The target was an anti-sigma factor antagonist from the FCB group.

Target sequence: MKLEIKPSGDATVLELSGDVTDVSDSGLMRETVHKLAEQGKTKVVADLGNVGLMNSLGIGMLIASYTTLKNKAGDLKLANITDRIKSLLVITRLLTVFDCYDSVNEAVRSFKK

Starting nanobody, numbered sequentially along the chain: EVQLVESGGGVVQPGGSLRLSCVASRISFDLPLVAWYRQTPGNQRDWLATIHQNIFPEYADSVKGRFTVSRDNAKNTVYLQMNSLRPEDTALYYCRDFKRDYWGQGTLVTVSS

Backbone model:
Amino acid sequence: MKLEIKPSGDATVLELSGDVTDVSDSGLMRETVHKLAEQGKTKVVADLGNVGLMNSLGIGMLIASYTTLKNKAGDLKLANITDRIKSLLVITRLLTVFDCYDSVNEAVRSFKK
Amino acid sequence: EVQLVESGGGVVQPGGSLRLSCVASRISFDLPLVAWYRQTPGNQRDWLATIHQNIFPEYADSVKGRFTVSRDNAKNTVYLQMNSLRPEDTALYYCRDFKRDYWGQGTLVTVSS
């Protein structure tokens, strides 16, 4: 998995690419989100449009990152989820927990509510 | 109306154990992602642990190895097993449902000799 950090207005966009299937992939995002939360950057969008395979470690990564941000009164929003990732969120009953958007721009704008 | 109800708090000696429960007031209300917190007077709520239906739970460093979260799907109940309790574990303990961003009323744990 590769991860790129891009500011967008009041939000921070994490662009993920490749597969999220092992401990190092999960660790990279968890550490990144932890550092952002320490800096007060608690409005985070995960762009999942270029993510391939995601297993239970990938879902755990999303849960851990979400929890970190919610503990700082922020949020983790998901953008560009593929049909595969949407199916995983349905099976794990997380589609009703995460806010999911068709685009990064929609997700970023949602923080202005 | 659906509410979260914590129970199992009480007075226990140092080194003792307690098991807390968190249940929705209606069994049909699902709890896909639940966290435990604690609060002492004048302080913010401290995150302790997060549990999902199928993913390994996460723990705060302060309780790792002493506290264990679990769930009973048949009872739609989440548990916090607290072992090796210390006086500094004295607090009001809350569960939080992330699906509705909903808190329970709290259950008091007092650890004293």
């Amino acid at each position: 998995m590769k991860l790129e950090i891009k500011p967008s207005g009041d939000a921070t966009v994490l662009e993920l690419s490749g597969d999220v299937t092992d401990v190092s992939d999960s660790g990279l995002m968890r550490e990144t989100v932890h550092k952002l939360a320490e800096q007060g950057k608690t409005k985070v969008v995960a762009d999942l449009g270029n993510v391939g395979l995601m297993n239970s470690l990938g879902i755990g990564m999303l849960i851990a990152s979400y929890t970190t941000l919610k503990n700082k009164a922020g949020d983790l929003k998901l953008a560009n989820i593929t049909d595969r990732i949407k199916s995983l969120l349905v099976i794990t009953r997380l589609l009703t927990v995460f806010d999911c958007y068709d685009s990064v721009n929609e997700a970023v704008r949602s923080f202005k509510k | 109306e659906v509410q979260l109800v914590e129970s199992g708090g009480g007075v226990v000696q140092p080194g003792g154990s307690l098991r807390l429960s968190c249940v929705a007031s209606r069994i049909s209300f699902d709890l896909p992602l639940v966290a435990w917190y604690r609060q002492t007077p004048g302080n913010q709520r401290d995150w302790l642990a997060t549990i999902h239906q199928n993913i390994f739970p996460e723990y705060a460093d302060s309780v790792k190895g002493r506290f264990t979260v679990s769930r009973d799907n048949a009872k739609n109940t989440v548990y916090l097993q607290m072992n090796s309790l210390r006086p500094e574990d004295t607090a009001l303990y809350y569960c939080r449902d992330f699906k509705r961003d909903y808190w329970g009323q709290g259950t008091l744990v007092t650890v004293s000799s």

All complexes were computer models, and every binding outcome was predicted from them rather than measured.

In the first step, introducing L33D/E58D was predicted to lower binding sharply. In the starting design, L33 of CDR1 had rested against target I63, Y66 and L94, and E58 of CDR2 had formed a salt bridge with target R30. The variant could not be placed reliably. A charge on that hydrophobic patch was a likely cost, although the shorter acid at position 58 may have contributed. The starting design remained the parent sequence.

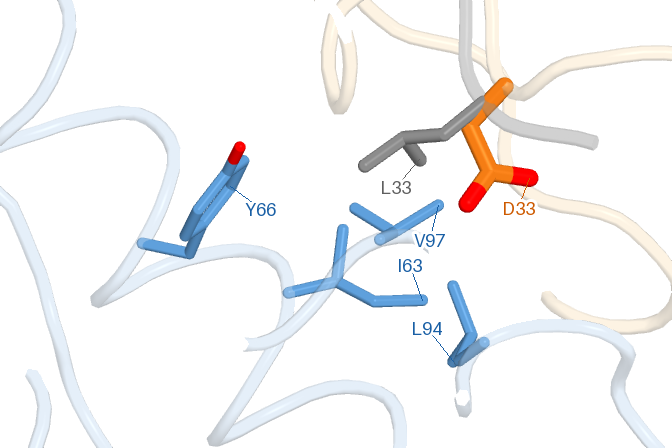
L33D laid onto the earlier pose near target I63, Y66, L94 and V97, with the old side chain gray, the new one orange and target residues blue. Dashes in these pictures mark polar contacts in a single prediction; a bond that most other predictions lack is treated as absent in the text.

With P32L/H52Y included, the binder was predicted to outbind the parent sequence. L32 in CDR1 lay against target R93, as the proline had. Y52 in CDR2 kept the histidine's contacts with target I63 and L94 and its hydrogen bond to the target T92 backbone, but no longer packed against T92. The larger ring may have suited this hydrophobic site, though the similar contacts left the gain unexplained. Both substitutions entered the parent sequence.

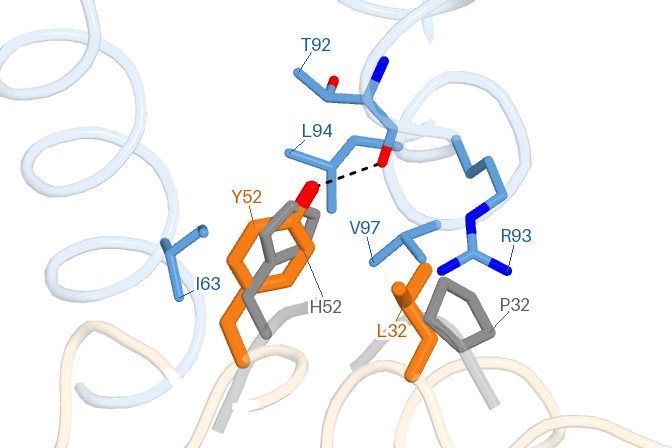
H52Y and P32L with target I63, T92, R93, L94 and V97.

Carrying Y52L/F56W, the binder was severely impaired in predicted binding. L52 still met target I63 and L94 but had no hydroxyl to bond with the target T92 backbone. In CDR2, F56 had covered target S56, G60 and I63, whereas W56 shifted to I59, I63 and T92. The indole may have fitted less well over the shallow surface at the glycine. Neither substitution was kept.

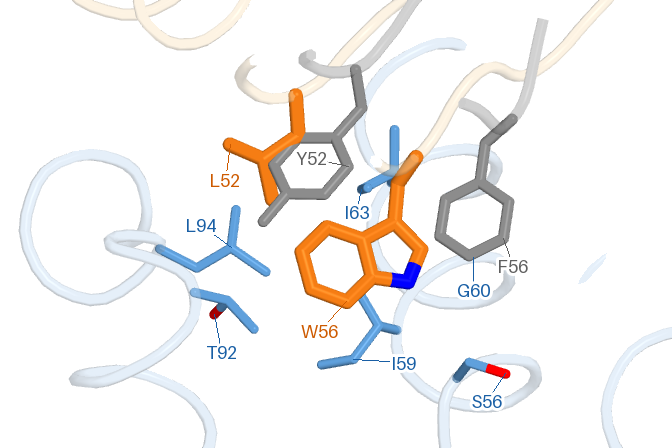
F56W and Y52L with target S56, I59, G60, I63, T92 and L94.

Given Y52Q/E58H, the binder was expected to bind much less readily than the parent sequence. Q52 preserved the tyrosine's hydrophobic partners and backbone hydrogen bond, while H58 exchanged the salt bridge with target R30 for contacts with target I63 and A64. The hydrogen bond alone was therefore insufficient, and the missing ring, the missing charge or both probably mattered. The pair was discarded.

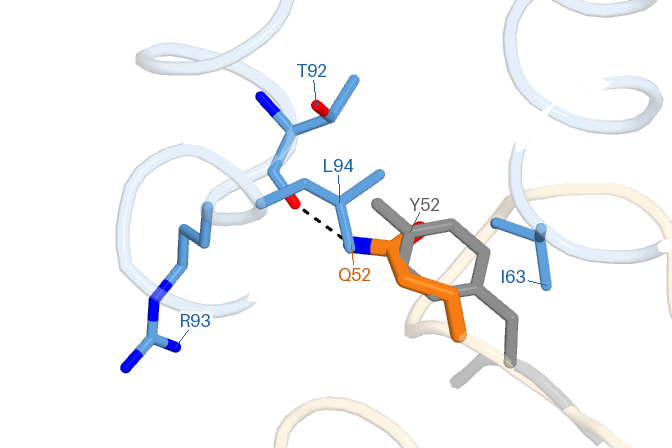
Y52Q with target I63, T92, R93 and L94.

The interaction made by the L32F/F98Y variant kept about the same predicted strength. F32 added target V97 to the existing contact with R93. In CDR3, Y98 retained the phenylalanine's packing against target Y66, T67 and K70 and hydrogen-bonded to target N71, while the binder's framework Y37 stopped packing there. The added contacts brought no net benefit, and the parent sequence was unchanged.

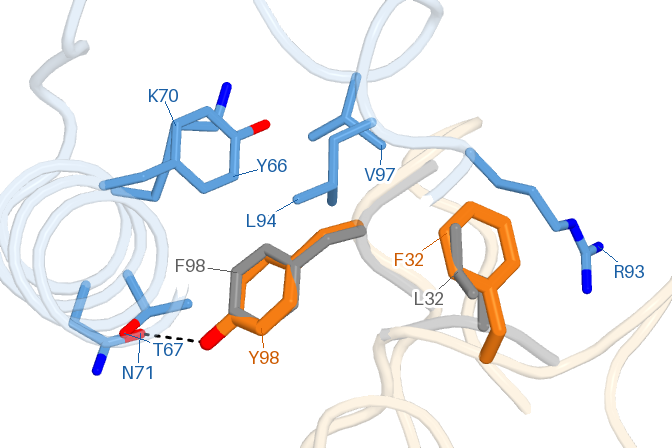
F98Y and L32F with target Y66, T67, K70, N71, R93, L94 and V97.

With D30S/Y52L, the binder appeared in the model to bind less tightly. D30 in CDR1 had formed a salt bridge with target R93, which the neutral serine only grazed. L52 again stayed on target I63 and L94 without the backbone hydrogen bond. Either polar loss could have accounted for the decline, and the variant was dropped.

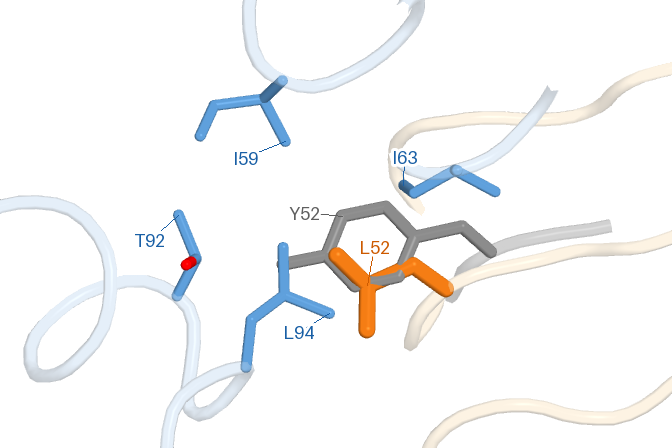
Y52L with target I59, I63, T92 and L94.

Introducing Y52V/R96M was predicted to weaken binding greatly. The CDR3 residue R96 had sat near the like charge of target K70, so methionine might have relieved some repulsion. Valine, however, lacked the tyrosine's reach and its hydrogen-bonding group. No dependable pose emerged to separate these effects, and neither substitution was retained.

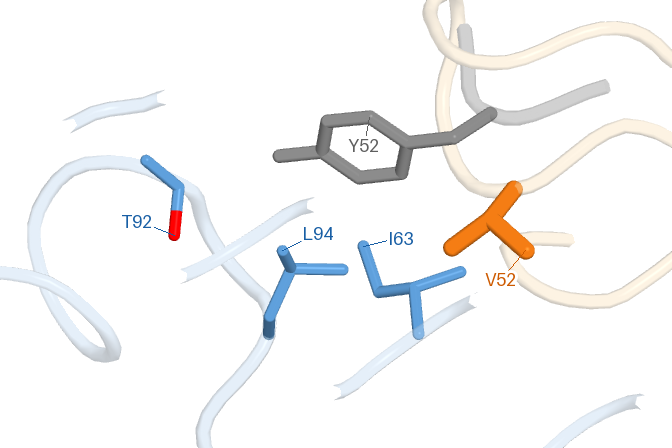
Y52V with target I63, T92 and L94.

When F56V alone was included, the binder fell far short of the parent sequence in predicted binding. The phenylalanine had spanned target S56, G60 and I63, but valine made no persistent contact. This single substitution suggested that a broad side chain was needed to reach the helix where glycine left it exposed. F56 was retained.

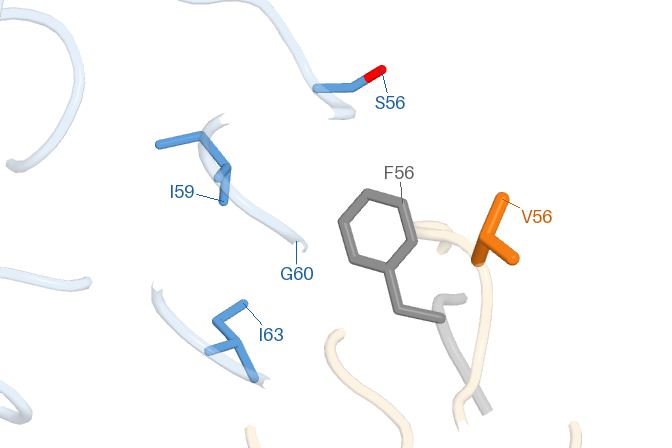
F56V with target S56, I59, G60 and I63.

Carrying L32H/E58L, the binder showed impaired predicted binding. H32 lost the leucine's hold on target R93, and the neighboring binder D30 lost its salt bridge to that arginine. L58 settled against target I63 and A64 instead of pairing with target R30. The new hydrophobic contacts apparently did not repay the lost charge pairs, and the parent sequence stood.

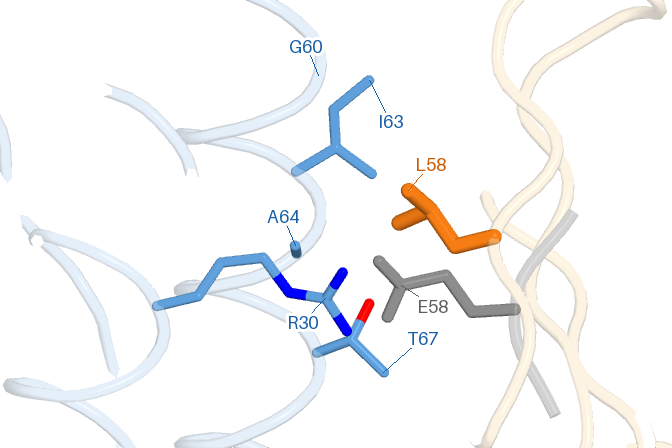
E58L with target R30, G60, I63, A64 and T67.

After the L33Q/K99D substitutions, the binder was expected to engage the target far less readily. In the parent sequence, L33 lay against target I63, Y66 and T67, and K99 of CDR3 against target T96. The variant had no trustworthy pose. A polar group at position 33 plausibly suited its largely nonpolar surroundings poorly, but the charge reversal at 99 could also have been responsible. Both were set aside.

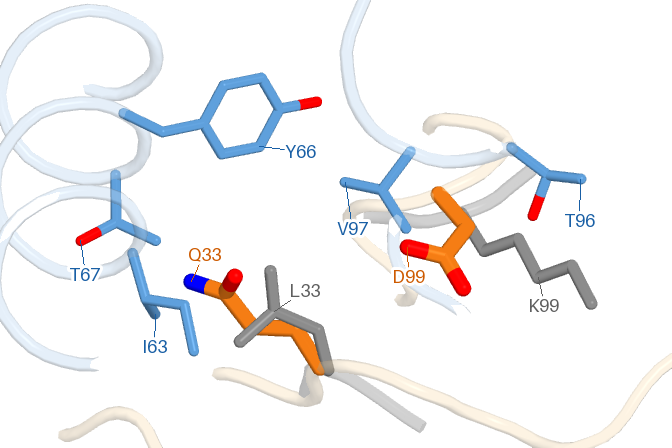
L33Q and K99D laid onto the earlier pose near target I63, Y66, T67, T96 and V97.

The interaction made by the D30Q/L33I variant lost predicted strength. Q30 only brushed target R93, giving up the salt bridge. I33 kept target I63 but traded Y66 and T67 for L94, and binder F56 lost contact with I63. Isoleucine's branching may have disturbed the local fit, although the lost charge offered an equally plausible cause. The variant was not carried forward.

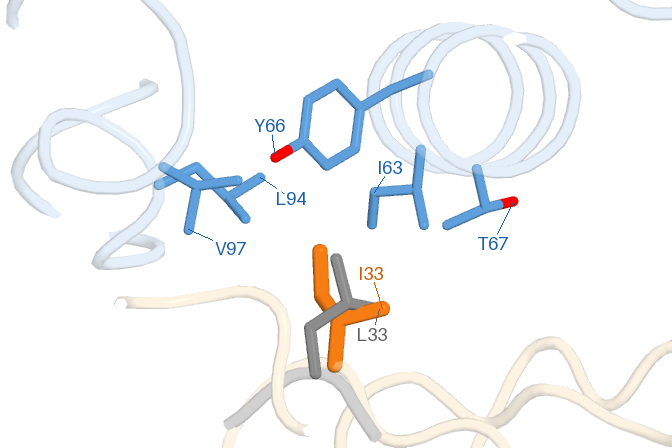
L33I with target I63, Y66, T67, L94 and V97.

With L32A/Q53Y, the modeled binder appeared to hold the target less tightly. Alanine was too short to maintain the leucine's contact with target R93. In CDR2, Q53 had only skimmed target T92 and R93, whereas Y53 lay along R93 and hydrogen-bonded to it. That gain may have been outweighed by the truncation at position 32, and both were dropped.

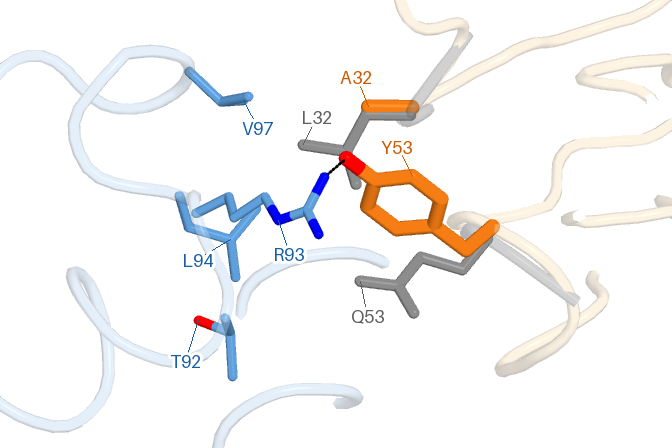
Q53Y and L32A with target T92, R93, L94 and V97.

Introducing L32H/Q53L lowered predicted binding substantially. H32 scarcely reached target R93, and L53 kept only a marginal contact with target T92. As in the earlier H32 variant, the salt bridge from binder D30 to target R93 disappeared, suggesting that histidine unsettled this part of CDR1. The parent sequence was kept.

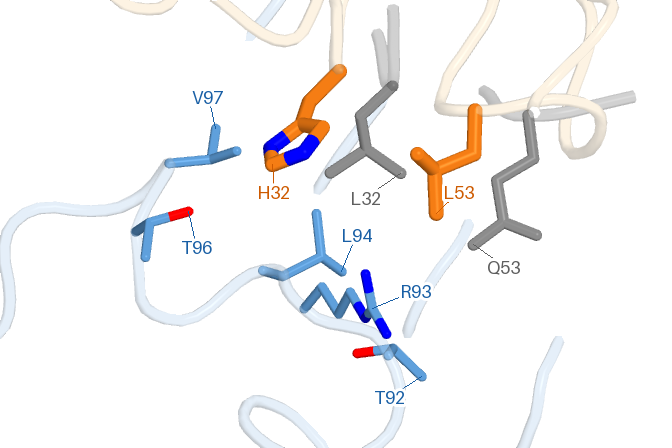
L32H and Q53L with target T92, R93, L94, T96 and V97.

With L33M/E58Y in place, the binder was predicted to underperform the parent sequence. M33 held target I63 and Y66 and exchanged T67 for V97. Y58 packed against target R30, A64 and T67 but could not form the glutamate's salt bridge. Wider contact again seemed a poor replacement for that charge pair, although methionine's share was unresolved. Neither was adopted.

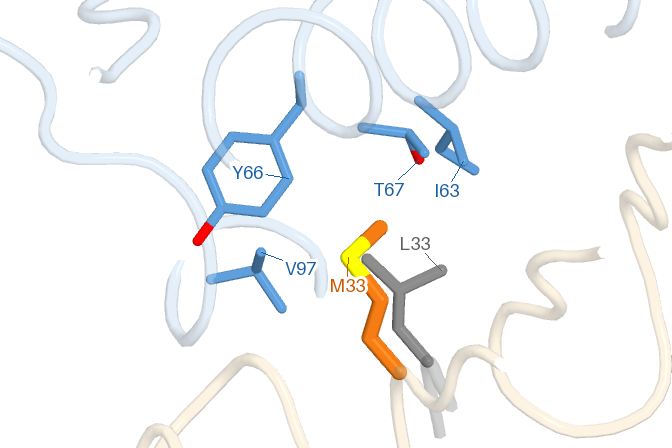
L33M with target I63, Y66, T67 and V97.

Carrying F98G, the binder was greatly impaired in computed binding. Glycine removed the side chain that had covered target Y66, T67 and K70, and the complex could no longer be modeled with confidence. Lost packing and a more flexible CDR3 were both plausible causes, and the substitution was discarded.

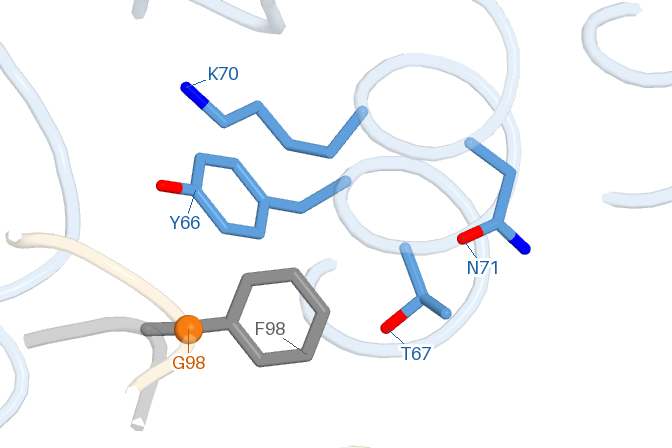
F98G with target Y66, T67, K70 and N71.

Given D30W/Y52I, the binder was expected to bind far less readily. Tryptophan removed the acid that had paired with target R93, and isoleucine could not reproduce the tyrosine's hydrogen bond to the target T92 backbone. The binding geometry was left uncertain, so neither could be singled out, and the parent sequence stayed as it was.

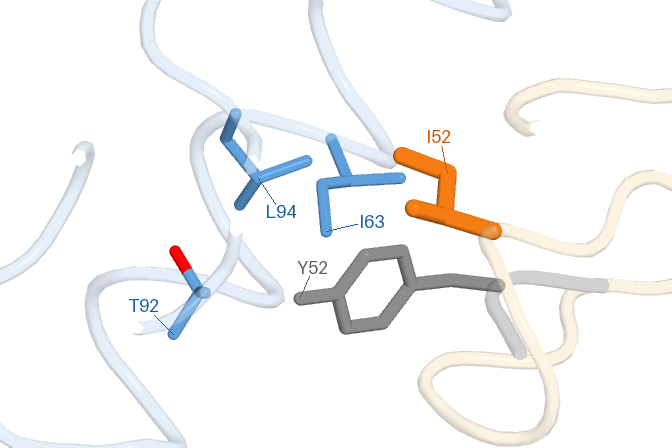
Y52I with target I63, T92 and L94.

The interaction made by the E58W variant was predicted to be weaker than that of the parent sequence. Tryptophan touched target A64 and gave up the salt bridge to target R30. Made alone, this substitution supported the inference that position 58 needed a negative charge with glutamate's reach more than it needed bulk. E58 was retained.

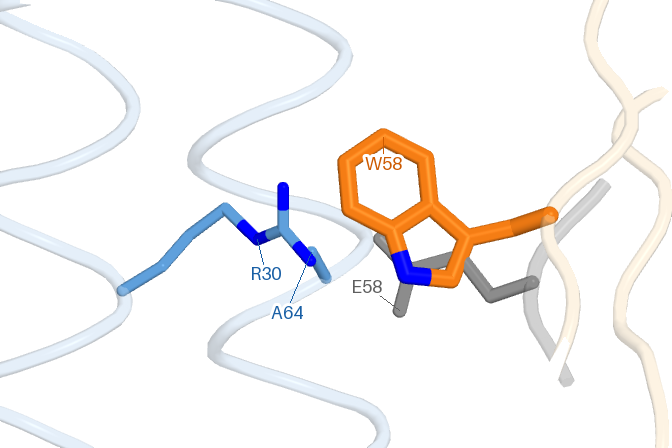
E58W with target R30 and A64.

With F98L, the binder appeared in the model to bind more tightly. Leucine kept the phenylalanine's contacts with target Y66, T67 and K70. Elsewhere in the binder, W47 gained contact with target T67, T50 hydrogen-bonded to it, and Y52 added a hydrogen bond to the target R93 backbone. The smaller hydrophobic side chain may have let the binder seat more closely while still filling the site that glycine had emptied. F98L joined the parent sequence.

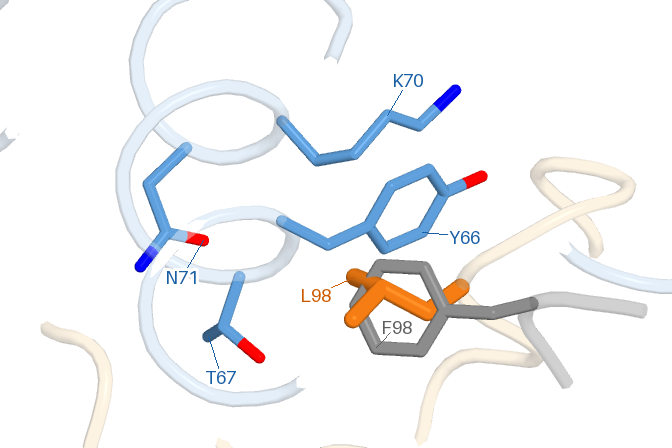
F98L with target Y66, T67, K70 and N71.

Introducing T50Y/P57M was predicted to raise binding further. In CDR2, Y50 replaced the threonine's hydrogen bond to target T67 with packing across target I63, A64 and T67. Position 57 made no lasting target contact as either proline or methionine. The ring's coverage of the helix was the more visible explanation, but removing the proline could have altered the loop, and the two were not tested separately. Both were carried forward.

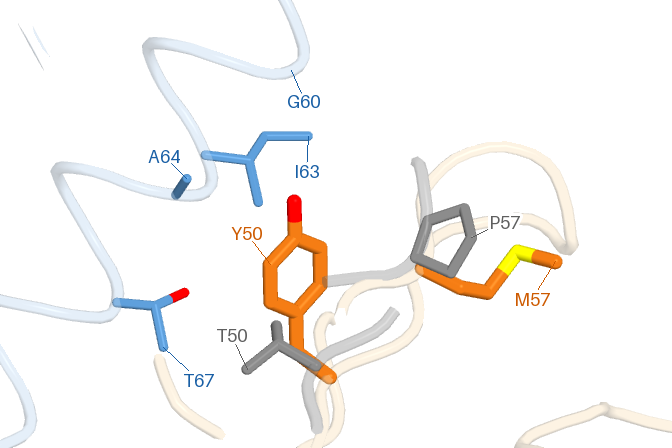
T50Y and P57M with target G60, I63, A64 and T67.

The best design thus combined P32L/T50Y/H52Y/P57M/F98L. It had a confidently modeled interface and was predicted to bind far better than the starting nanobody.

Final sequence: EVQLVESGGGVVQPGGSLRLSCVASRISFDLLLVAWYRQTPGNQRDWLAYIYQNIFMEYADSVKGRFTVSRDNAKNTVYLQMNSLRPEDTALYYCRDLKRDYWGQGTLVTVSS

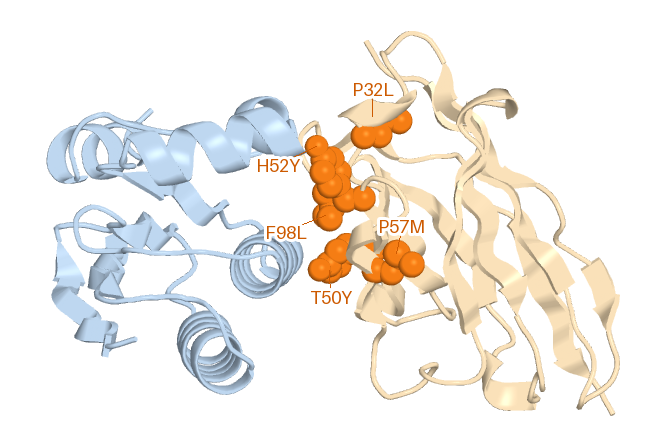
The whole final complex, with the target pale blue, the binder pale orange and side chains that differ from the start as orange spheres.

Overall, the predictions favored hydrophobic coverage of the target helix from S56 to N71, centered on I63, and of nearby L94. The preferred binder residues were leucine at 33 and 98, phenylalanine at 56 and tyrosine at 50 and 52, with Y52 also bonding to the target backbone at T92 and R93. Leucine at 32 accompanied an improvement, though it had no steady contact in the final model. Around this core, the favored design paired binder D30 with target R93 and binder E58 with target R30. It also used the unvaried binder residues Y37 and W47 at target N71 and D101 at target K70, while binder K99 paired with target D99.

The clearest changes to avoid, from single substitutions, were valine at 56, glycine at 98 and tryptophan in place of E58. Paired substitutions also argued, less directly, against polar residues at 33, nonaromatic residues at 52, histidine or alanine at 32, and loss of the acid at 30. Additional contacts did not reliably improve predicted binding, particularly when they came at the expense of a salt bridge.